Designing a nanobody against a PRD domain-containing protein from Atopobiaceae

The target, a PRD domain-containing protein from Atopobiaceae: MERDELDERIEVLRSCGFVDDAQARELEGMAEALVRECGVSRESEVLATLVTHVAAALRRVREGEPITPLAPETLQDVRESPVYEEALRIQRELLDIISTELPDAEKDFVLVHVGGLLLSQANE

The starting nanobody, numbered sequentially rather than by an antibody scheme: QVQLQESGGGLVQSGGSLRLSCAASRNLSDLLWAGWYRQAPGNQRELVASITSRGKTKYVDSVKGRFTISRDIAENTVYLQMNSLNPEDTAVYYCKGLFREGGDPNFYWGKGTQVTVSS

The predicted pose of the binder on its target:
Amino acid sequence: MERDELDERIEVLRSCGFVDDAQARELEGMAEALVRECGVSRESEVLATLVTHVAAALRRVREGEPITPLAPETLQDVRESPVYEEALRIQRELLDIISTELPDAEKDFVLVHVGGLLLSQANE
Amino acid sequence: QVQLQESGGGLVQSGGSLRLSCAASRNLSDLLWAGWYRQAPGNQRELVASITSRGKTKYVDSVKGRFTISRDIAENTVYLQMNSLNPEDTAVYYCKGLFREGGDPNFYWGKGTQVTVSS
Repeated sequence: MERDELDERIEVLRSCGFVDDAQARELEGMAEALVRECGVSRESEVLATLVTHVAAALRRVREGEPITPLAPETLQDVRESPVYEEALRIQRELLDIISTELPDAEKDFVLVHVGGLLLSQANE
Repeated sequence: QVQLQESGGGLVQSGGSLRLSCAASRNLSDLLWAGWYRQAPGNQRELVASITSRGKTKYVDSVKGRFTISRDIAENTVYLQMNSLNPEDTAVYYCKGLFREGGDPNFYWGKGTQVTVSS
């Protein structure tokens, strides 16, 4: 069986205890949605980084360890971006796939990364 | 942030042994997971052995019983002991590590070391 590097990354994160079996399946679904909605390659480093971030976020929520919120300037840049409305729509789709309720600081990180993915495809 | 450097590759006869080392620029107490990959010309890179921070190891069937992954926290190094080598083991071998950092963990790759097994 051929192994996909992104699937392997999710398996490594599961083996390290960031996510359980159900959450690993949610991450796989999130990655599939991003490929479909943003048109990114499954081999994209930005996609792989976002998957890793969400896995870490799930662990942080489980362990009660909040992250530092994004700087307001960063959030404002995203809101002024031409991809903002599309990034919001996709972010909501991803959050629906993930059964754990993420705090606002984590939702903001997802939004920024989705915006980045969309901008990377627009320039290429 | 983290640099990984492989060494220990080279030319060896079939049936021989090599020990690969993967030296990390960062304390291995922060290492959550490490893996050895290999890539032969024309093939995809494949994971052959891995180890978690708790010491749990995994191997692909083709190397089980012949390869052993280990780590030495004091030496900041991950090892791959390769015994009973055969020509099918010829490949560039890469080290990959997952390191704990302040916010998110990050994966890092080494640059690779060539292993050539002659018949």

All structures and outcomes here come from comparing computed models, and none is measured.

Q: Tell me what serine in place of the binder's Lys56 does to affinity for the target.

A: It raises predicted affinity, and this candidate becomes the incumbent. Neither residue at this CDR2 position touches the target steadily, and the binder's Gly103 loses a backbone hydrogen bond to target Arg60, so the contacts do not explain the gain.

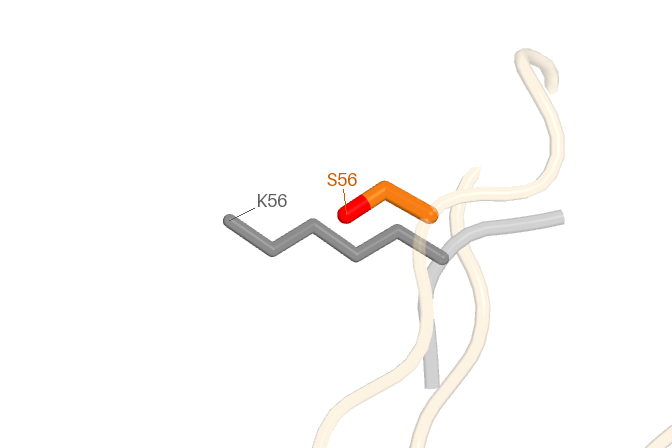
Serine in place of Lys56, with no target residue near enough to draw; close-ups show old side chains in gray, new ones in orange and target residues in blue. These views use one predicted model apiece and draw its polar contacts as dashes; only those that persist from model to model count as bonds in the text.

Q: What do valine in place of Trp33 and isoleucine in place of Leu98 do to the binder's affinity?

A: They lower predicted affinity sharply, and the incumbent stays. In CDR1, Trp33 rests against target Val12 and Cys16, while Leu98 in CDR3 grazes the same nonpolar patch. The candidate cannot be placed reliably, and the replacements' effects cannot be separated.

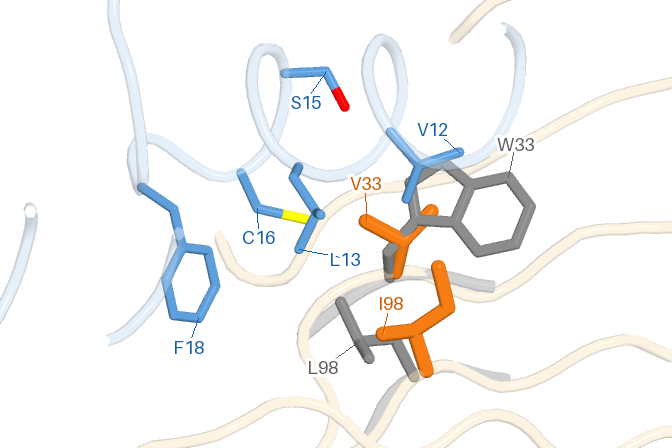
Valine in place of Trp33 and isoleucine in place of Leu98, overlaid on the incumbent's pose near target Val12, Leu13, Cys16 and Phe18.

Q: Explain whether the candidate with serine in place of the binder's Asp104 gains or loses affinity.

A: It is predicted to lose a great deal, and is dropped. Asp104 in CDR3 lies against target His53, hydrogen bonds to it and forms a salt bridge with target Arg60. With serine the model finds no convincing placement, probably because a short, neutral side chain cannot replace that charged anchor.

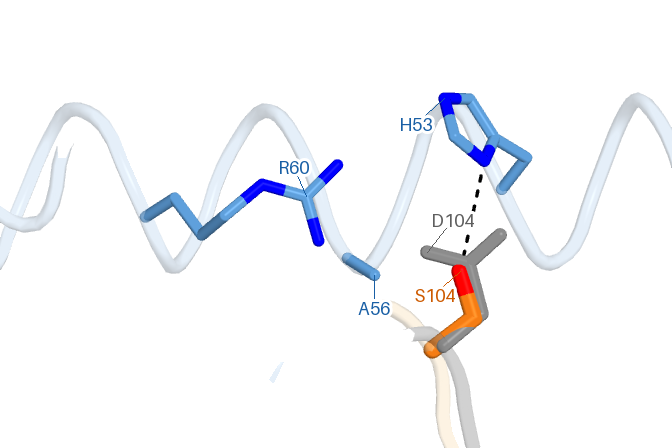
Serine in place of Asp104, with target His53, Ala56 and Arg60.

Q: May I ask whether aspartate in place of Lys58 and phenylalanine in place of Leu98 reduce the binder's hold?

A: Yes, the modelled hold is reduced, and neither is kept. The CDR2 salt bridge from Lys58 to target Glu11 disappears. Phe98 presses on target Leu13, Cys16, Phe18 and Thr52, but the binder's Pro105 loses Thr52, and its Lys96 comes near the like-charged target Arg9. The larger ring may crowd its neighbors, though either replacement could be responsible.

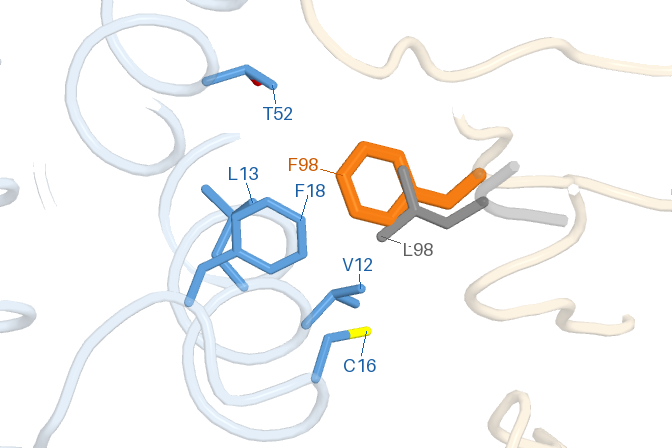
Phenylalanine in place of Leu98, with target Val12, Leu13, Cys16, Phe18 and Thr52.

Q: Would the candidate with histidine in place of the binder's Lys58 bind the target better or worse than the incumbent?

A: Neither; predicted binding is about the same, so lysine stays. Histidine makes no steady contact, giving up the salt bridge to target Glu11 but also removing a positive charge near target Arg14. The attraction and repulsion may roughly cancel.

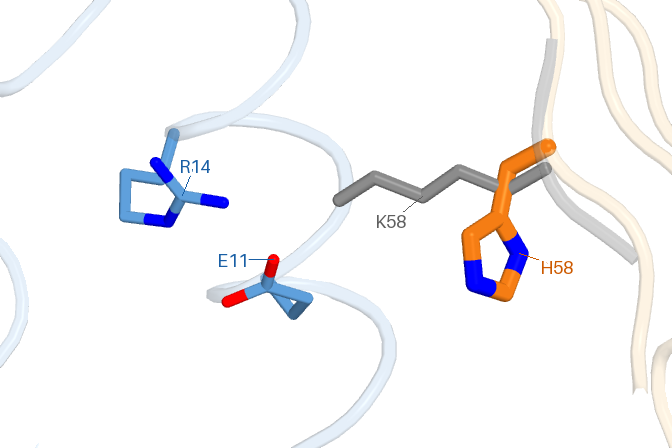
Histidine in place of Lys58, with target Glu11 and Arg14.

Q: Rank methionine in place of the binder's Trp33, plus glycine in place of its Pro105, against the incumbent.

A: The incumbent is predicted to bind far more strongly, and remains. Trp33 covers target Val12 and Cys16, and Pro105 in CDR3 sits against target Phe18 and Thr52. Both rigid rings give way to flexible residues, which may be why the candidate has no dependable position.

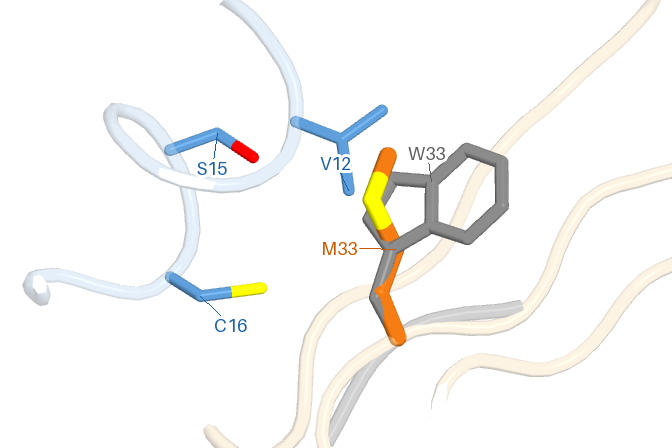
Methionine in place of Trp33, overlaid on the incumbent's pose near target Val12, Ser15 and Cys16.

Q: Tell me what tyrosine in place of Trp33 and threonine in place of Ser56 do to the binder's affinity.

A: They lower computed affinity and are discarded. Tyr33 still meets target Val12 and Cys16, and position 56 still makes no steady contact. The binder even gains a salt bridge from Lys96 to target Glu8 and regains Gly103's bond to target Arg60, so the contacts leave the decline unexplained.

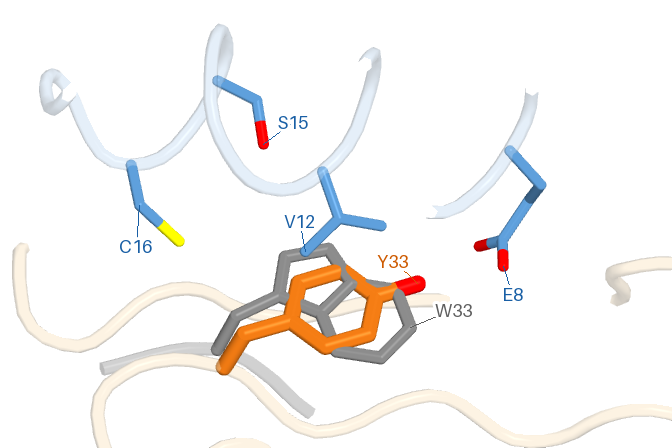
Tyrosine in place of Trp33, with target Glu8, Val12, Ser15 and Cys16.

Q: What do leucine in place of Lys96 and tryptophan in place of Phe107 do to the binder's affinity?

A: They raise predicted affinity, and both CDR3 replacements join the incumbent. Phe107 lay against target Arg9 and Val12; tryptophan also reaches target Leu13 and Thr52, hydrogen bonding to the latter. Lys96 brushed target Glu8, whereas leucine brushes target Arg9.

The binder shifts, and its framework Trp109 now meets target Glu5 and hydrogen bonds to target Glu45. Its Trp33 leaves target Cys16, its Tyr37 leaves target Glu8, and its Lys58 salt bridge breaks. The broader ring, with its hydrogen bond donor, plausibly helps, but neither replacement is tested alone.

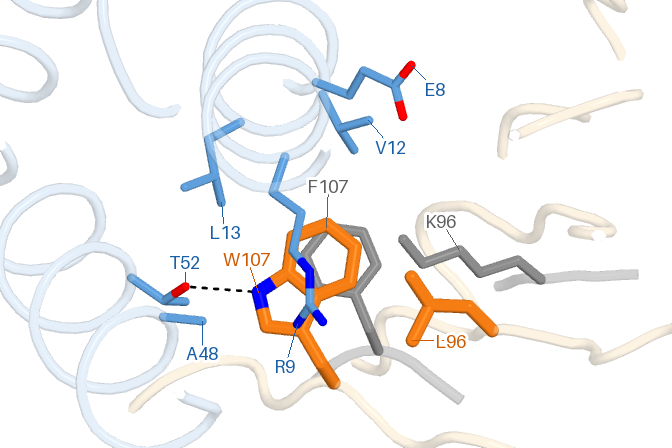
Tryptophan in place of Phe107 and leucine in place of Lys96, with target Glu8, Arg9, Val12, Leu13 and Thr52.

Q: Explain whether valine in place of the binder's Trp33, on its own, gains or loses affinity.

A: It loses heavily in the model, so tryptophan stays. The binder moves, with Val33 meeting target Cys16 and Phe18 instead of Val12. Its Tyr37 gains hydrogen bonds, but its Asp104 loses the salt bridge to target Arg60 and its Pro105 leaves target Phe18. Tryptophan's bulk seems to keep CDR3 properly seated.

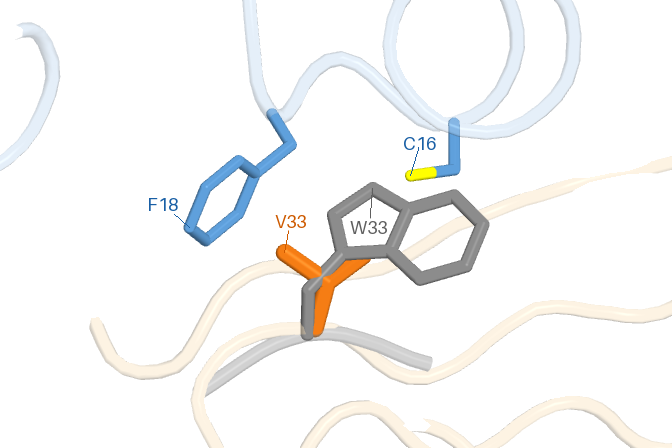
Valine in place of Trp33, with the earlier binder overlaid on the candidate's pose, near target Cys16 and Phe18.

Q: If you don't mind my asking, do proline in place of Asp104 and asparagine in place of Trp107 reduce the binder's hold?

A: Yes, the expected hold is greatly reduced, and both are set aside. The pair removes the carboxylate facing target His53 and Arg60 and the ring spanning target Arg9, Val12, Leu13 and Thr52. No trustworthy complex emerges, and either loss might be enough.

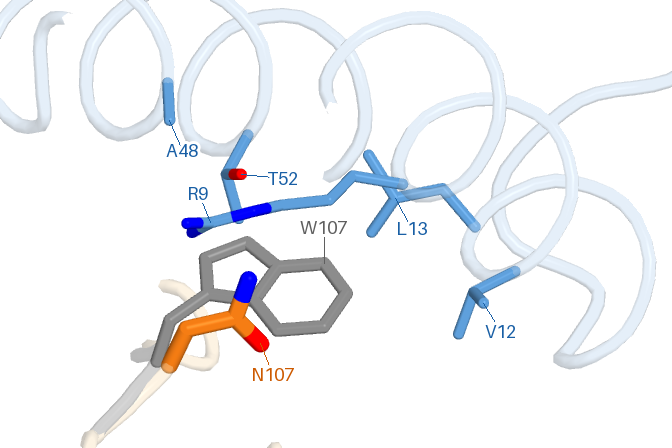
Asparagine in place of Trp107, overlaid on the incumbent's pose near target Arg9, Val12, Leu13 and Thr52.

Q: With asparagine in place of Gly103 and tyrosine in place of Asn106, would the binder hold the target better or worse than the incumbent does?

A: Better, by prediction, and both CDR3 replacements are carried forward. Gly103 only skimmed target Arg60; Asn103 makes a backbone hydrogen bond to it and leans on target Ile67. Tyr106 just reaches target Thr49, where asparagine had no steady partner, while the binder's Leu47 leaves target Glu8. Position 103 looks the likelier contributor, though it is not isolated.

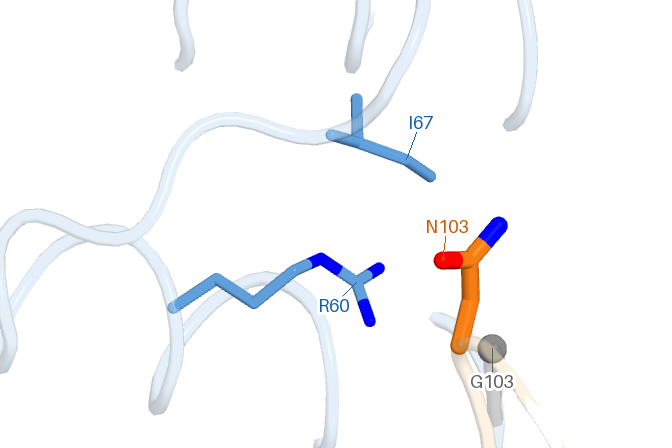
Asparagine in place of Gly103, with target Arg60 and Ile67.

Q: Rank phenylalanine in place of the binder's Leu98, plus methionine in place of its Trp107, against the incumbent.

A: The incumbent appears much stronger in the prediction, and is retained. Leu98 and Trp107 both face target Val12 and Leu13. Methionine lacks the flat ring and the donor for target Thr52, and phenylalanine may crowd the patch, but the candidate's placement is too uncertain to tell.

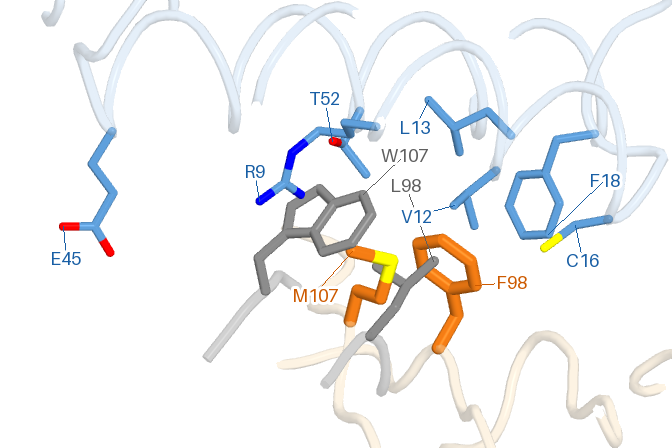
Methionine in place of Trp107 and phenylalanine in place of Leu98, with target Arg9, Val12, Leu13, Cys16, Phe18 and Thr52.

Q: Tell me what serine in place of the binder's Pro105 does to affinity.

A: It lowers predicted affinity steeply and is not kept. Proline nestles against target Phe18 and Thr52, whereas the serine candidate has no reliable placement. Proline probably supplies both a nonpolar surface and a backbone restraint beside the binder's Asp104.

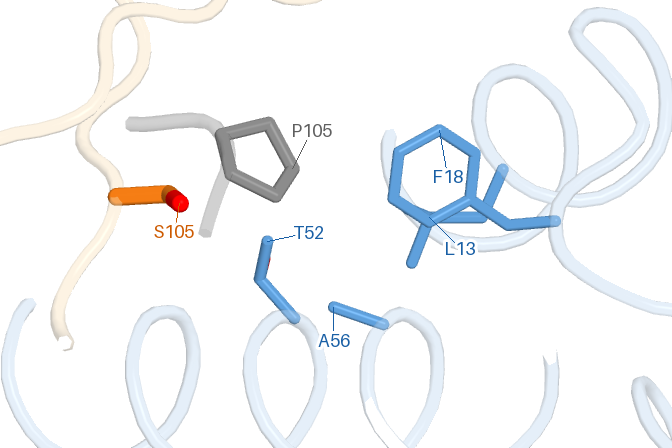
Serine in place of Pro105, with target Leu13, Phe18, Thr52 and Ala56.

Q: What does arginine in place of Leu98 do to the binder's affinity?

A: Computed affinity falls a long way, and leucine stays. Leu98 only lightly touches target Val12, Leu13 and Cys16, yet with arginine the model cannot settle on a complex. A long, charged side chain likely fits poorly against this nonpolar surface.

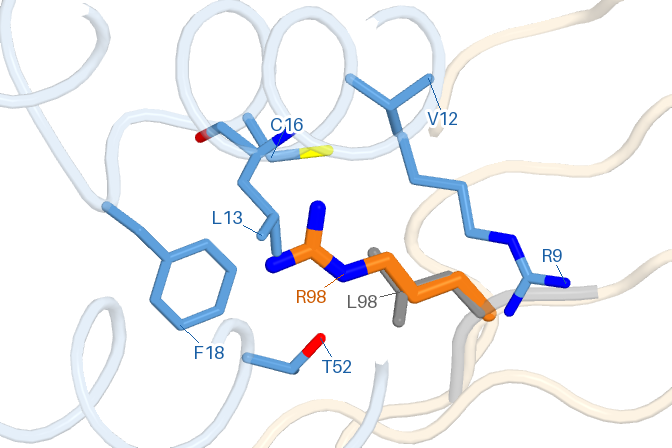
Arginine in place of Leu98, overlaid on the incumbent's pose near target Val12, Leu13, Cys16 and Phe18.

Q: Explain whether isoleucine in place of the binder's Trp33 gains or loses affinity.

A: It suffers a large predicted loss and is dropped. Like valine, isoleucine trades target Val12 for Cys16 and Phe18 as the binder shifts. The binder's Asn103 and Asp104 both lose their bonds to target Arg60, and its Arg100 approaches the like-charged target Arg59. A new salt bridge from binder Arg45 to target Glu8 does not compensate. Being nonpolar seems insufficient at position 33.

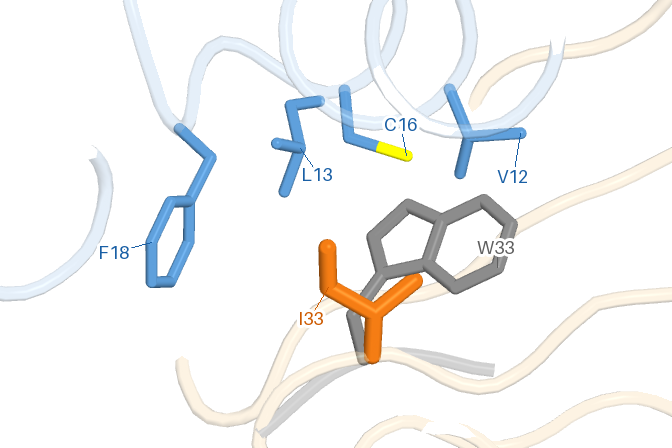
Isoleucine in place of Trp33, with the earlier binder overlaid on the candidate's pose, near target Val12, Leu13, Cys16 and Phe18.

Q: May I ask whether isoleucine in place of Leu98 and tyrosine in place of Asp104 reduce the binder's hold?

A: Yes, the predicted hold is far weaker, and the incumbent stands. Asp104 fits against target His53 and Ala56 and pairs with target Arg60, a role that bulky, neutral tyrosine is unlikely to fill. The candidate's position is unresolved, and isoleucine may contribute too.

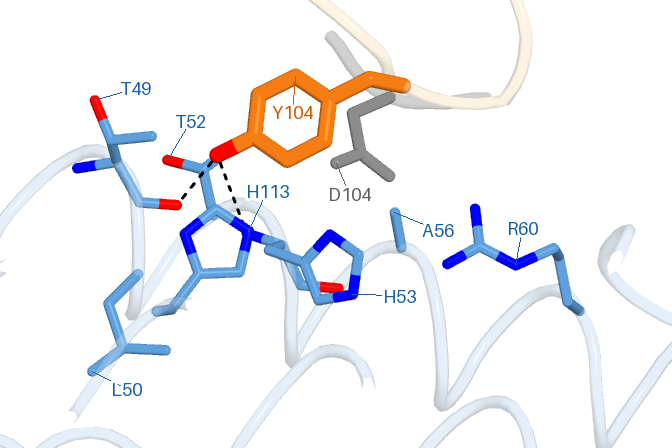
Tyrosine in place of Asp104, with target Thr52, His53, Ala56 and Arg60.

Q: Would the candidate with valine in place of the binder's Pro105 and phenylalanine in place of its Trp107 bind better or worse than the incumbent?

A: Much worse, by prediction, so neither is adopted. Val105 keeps target Phe18 but loses Thr52. Phe107 touches the same residues as tryptophan but cannot hydrogen bond to target Thr52. The binder's Arg45 loses its salt bridge to target Glu5 and its Asn103 leaves target Ile67, although its Trp109 gains a hydrogen bond to that glutamate. Both replacements loosen the fit around the threonine, which may explain the drop.

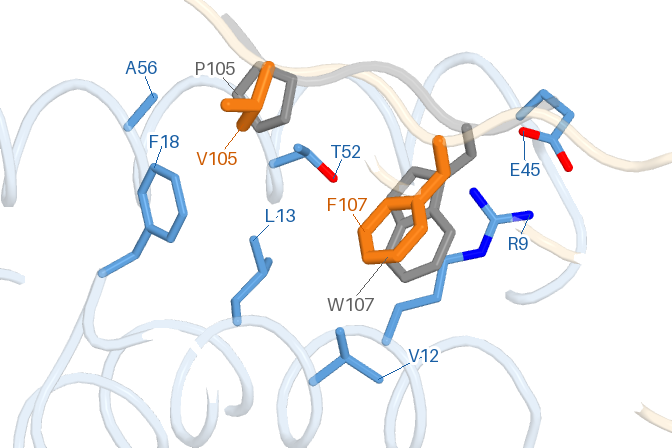
Phenylalanine in place of Trp107 and valine in place of Pro105, with target Arg9, Val12, Leu13, Phe18 and Thr52.

Q: Rank leucine in place of the binder's Tyr106 against the incumbent.

A: They look equivalent in predicted strength, so tyrosine stays. The faint touch on target Thr49 disappears, and the binder's Tyr37 meets target Glu5. The ring at position 106 appears dispensable.

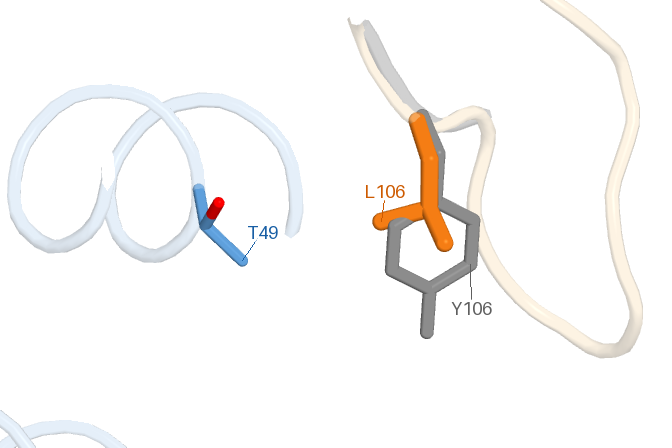
Leucine in place of Tyr106, with target Thr49.

The best design overall carries Ser56, Leu96, Asn103, Tyr106 and Trp107. It has a confidently modelled interface and is predicted to bind far better than the start.

Its sequence: QVQLQESGGGLVQSGGSLRLSCAASRNLSDLLWAGWYRQAPGNQRELVASITSRGSTKYVDSVKGRFTISRDIAENTVYLQMNSLNPEDTAVYYCLGLFREGNDPYWYWGKGTQVTVSS

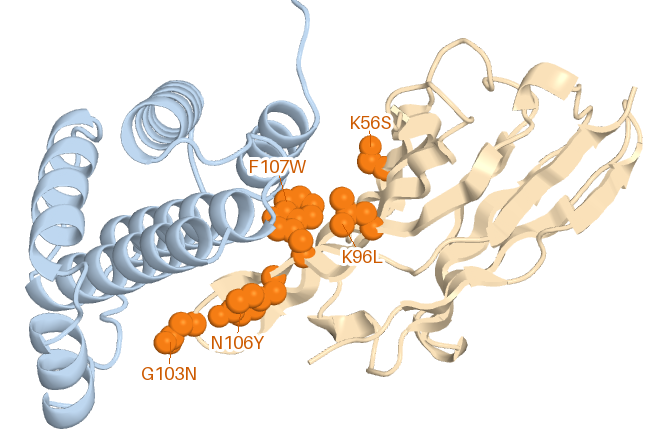
The final complex, with the target in pale blue, the binder in pale orange and side chains that differ from the start as orange spheres.

The predictions favor a binder whose CDR3 joins the target's nonpolar patch to its His53 and Arg60. On the binder, they favor aspartate at 104 for those polar partners, proline at 105 against target Phe18 and Thr52, and tryptophan at 107 to cover target Arg9, Val12 and Leu13 and hydrogen bond to Thr52. Asparagine at 103 and leucine at 96 belong to favored pairs, with their individual value unproven. In CDR1, tryptophan at 33 appears to set the binder's position over target Val12, while binder Leu32 meets target Phe18. The framework's Arg45 and Trp109 add contacts around target Glu5.

Binder positions 58 and 106 look more tolerant, and serine is preferred to lysine at 56 for reasons the contacts do not reveal. The predictions argue against shrinking the binder's Trp33 or Trp107, neutralizing Asp104, giving up Pro105 or putting arginine at 98, and against assuming that extra contacts mean a better design.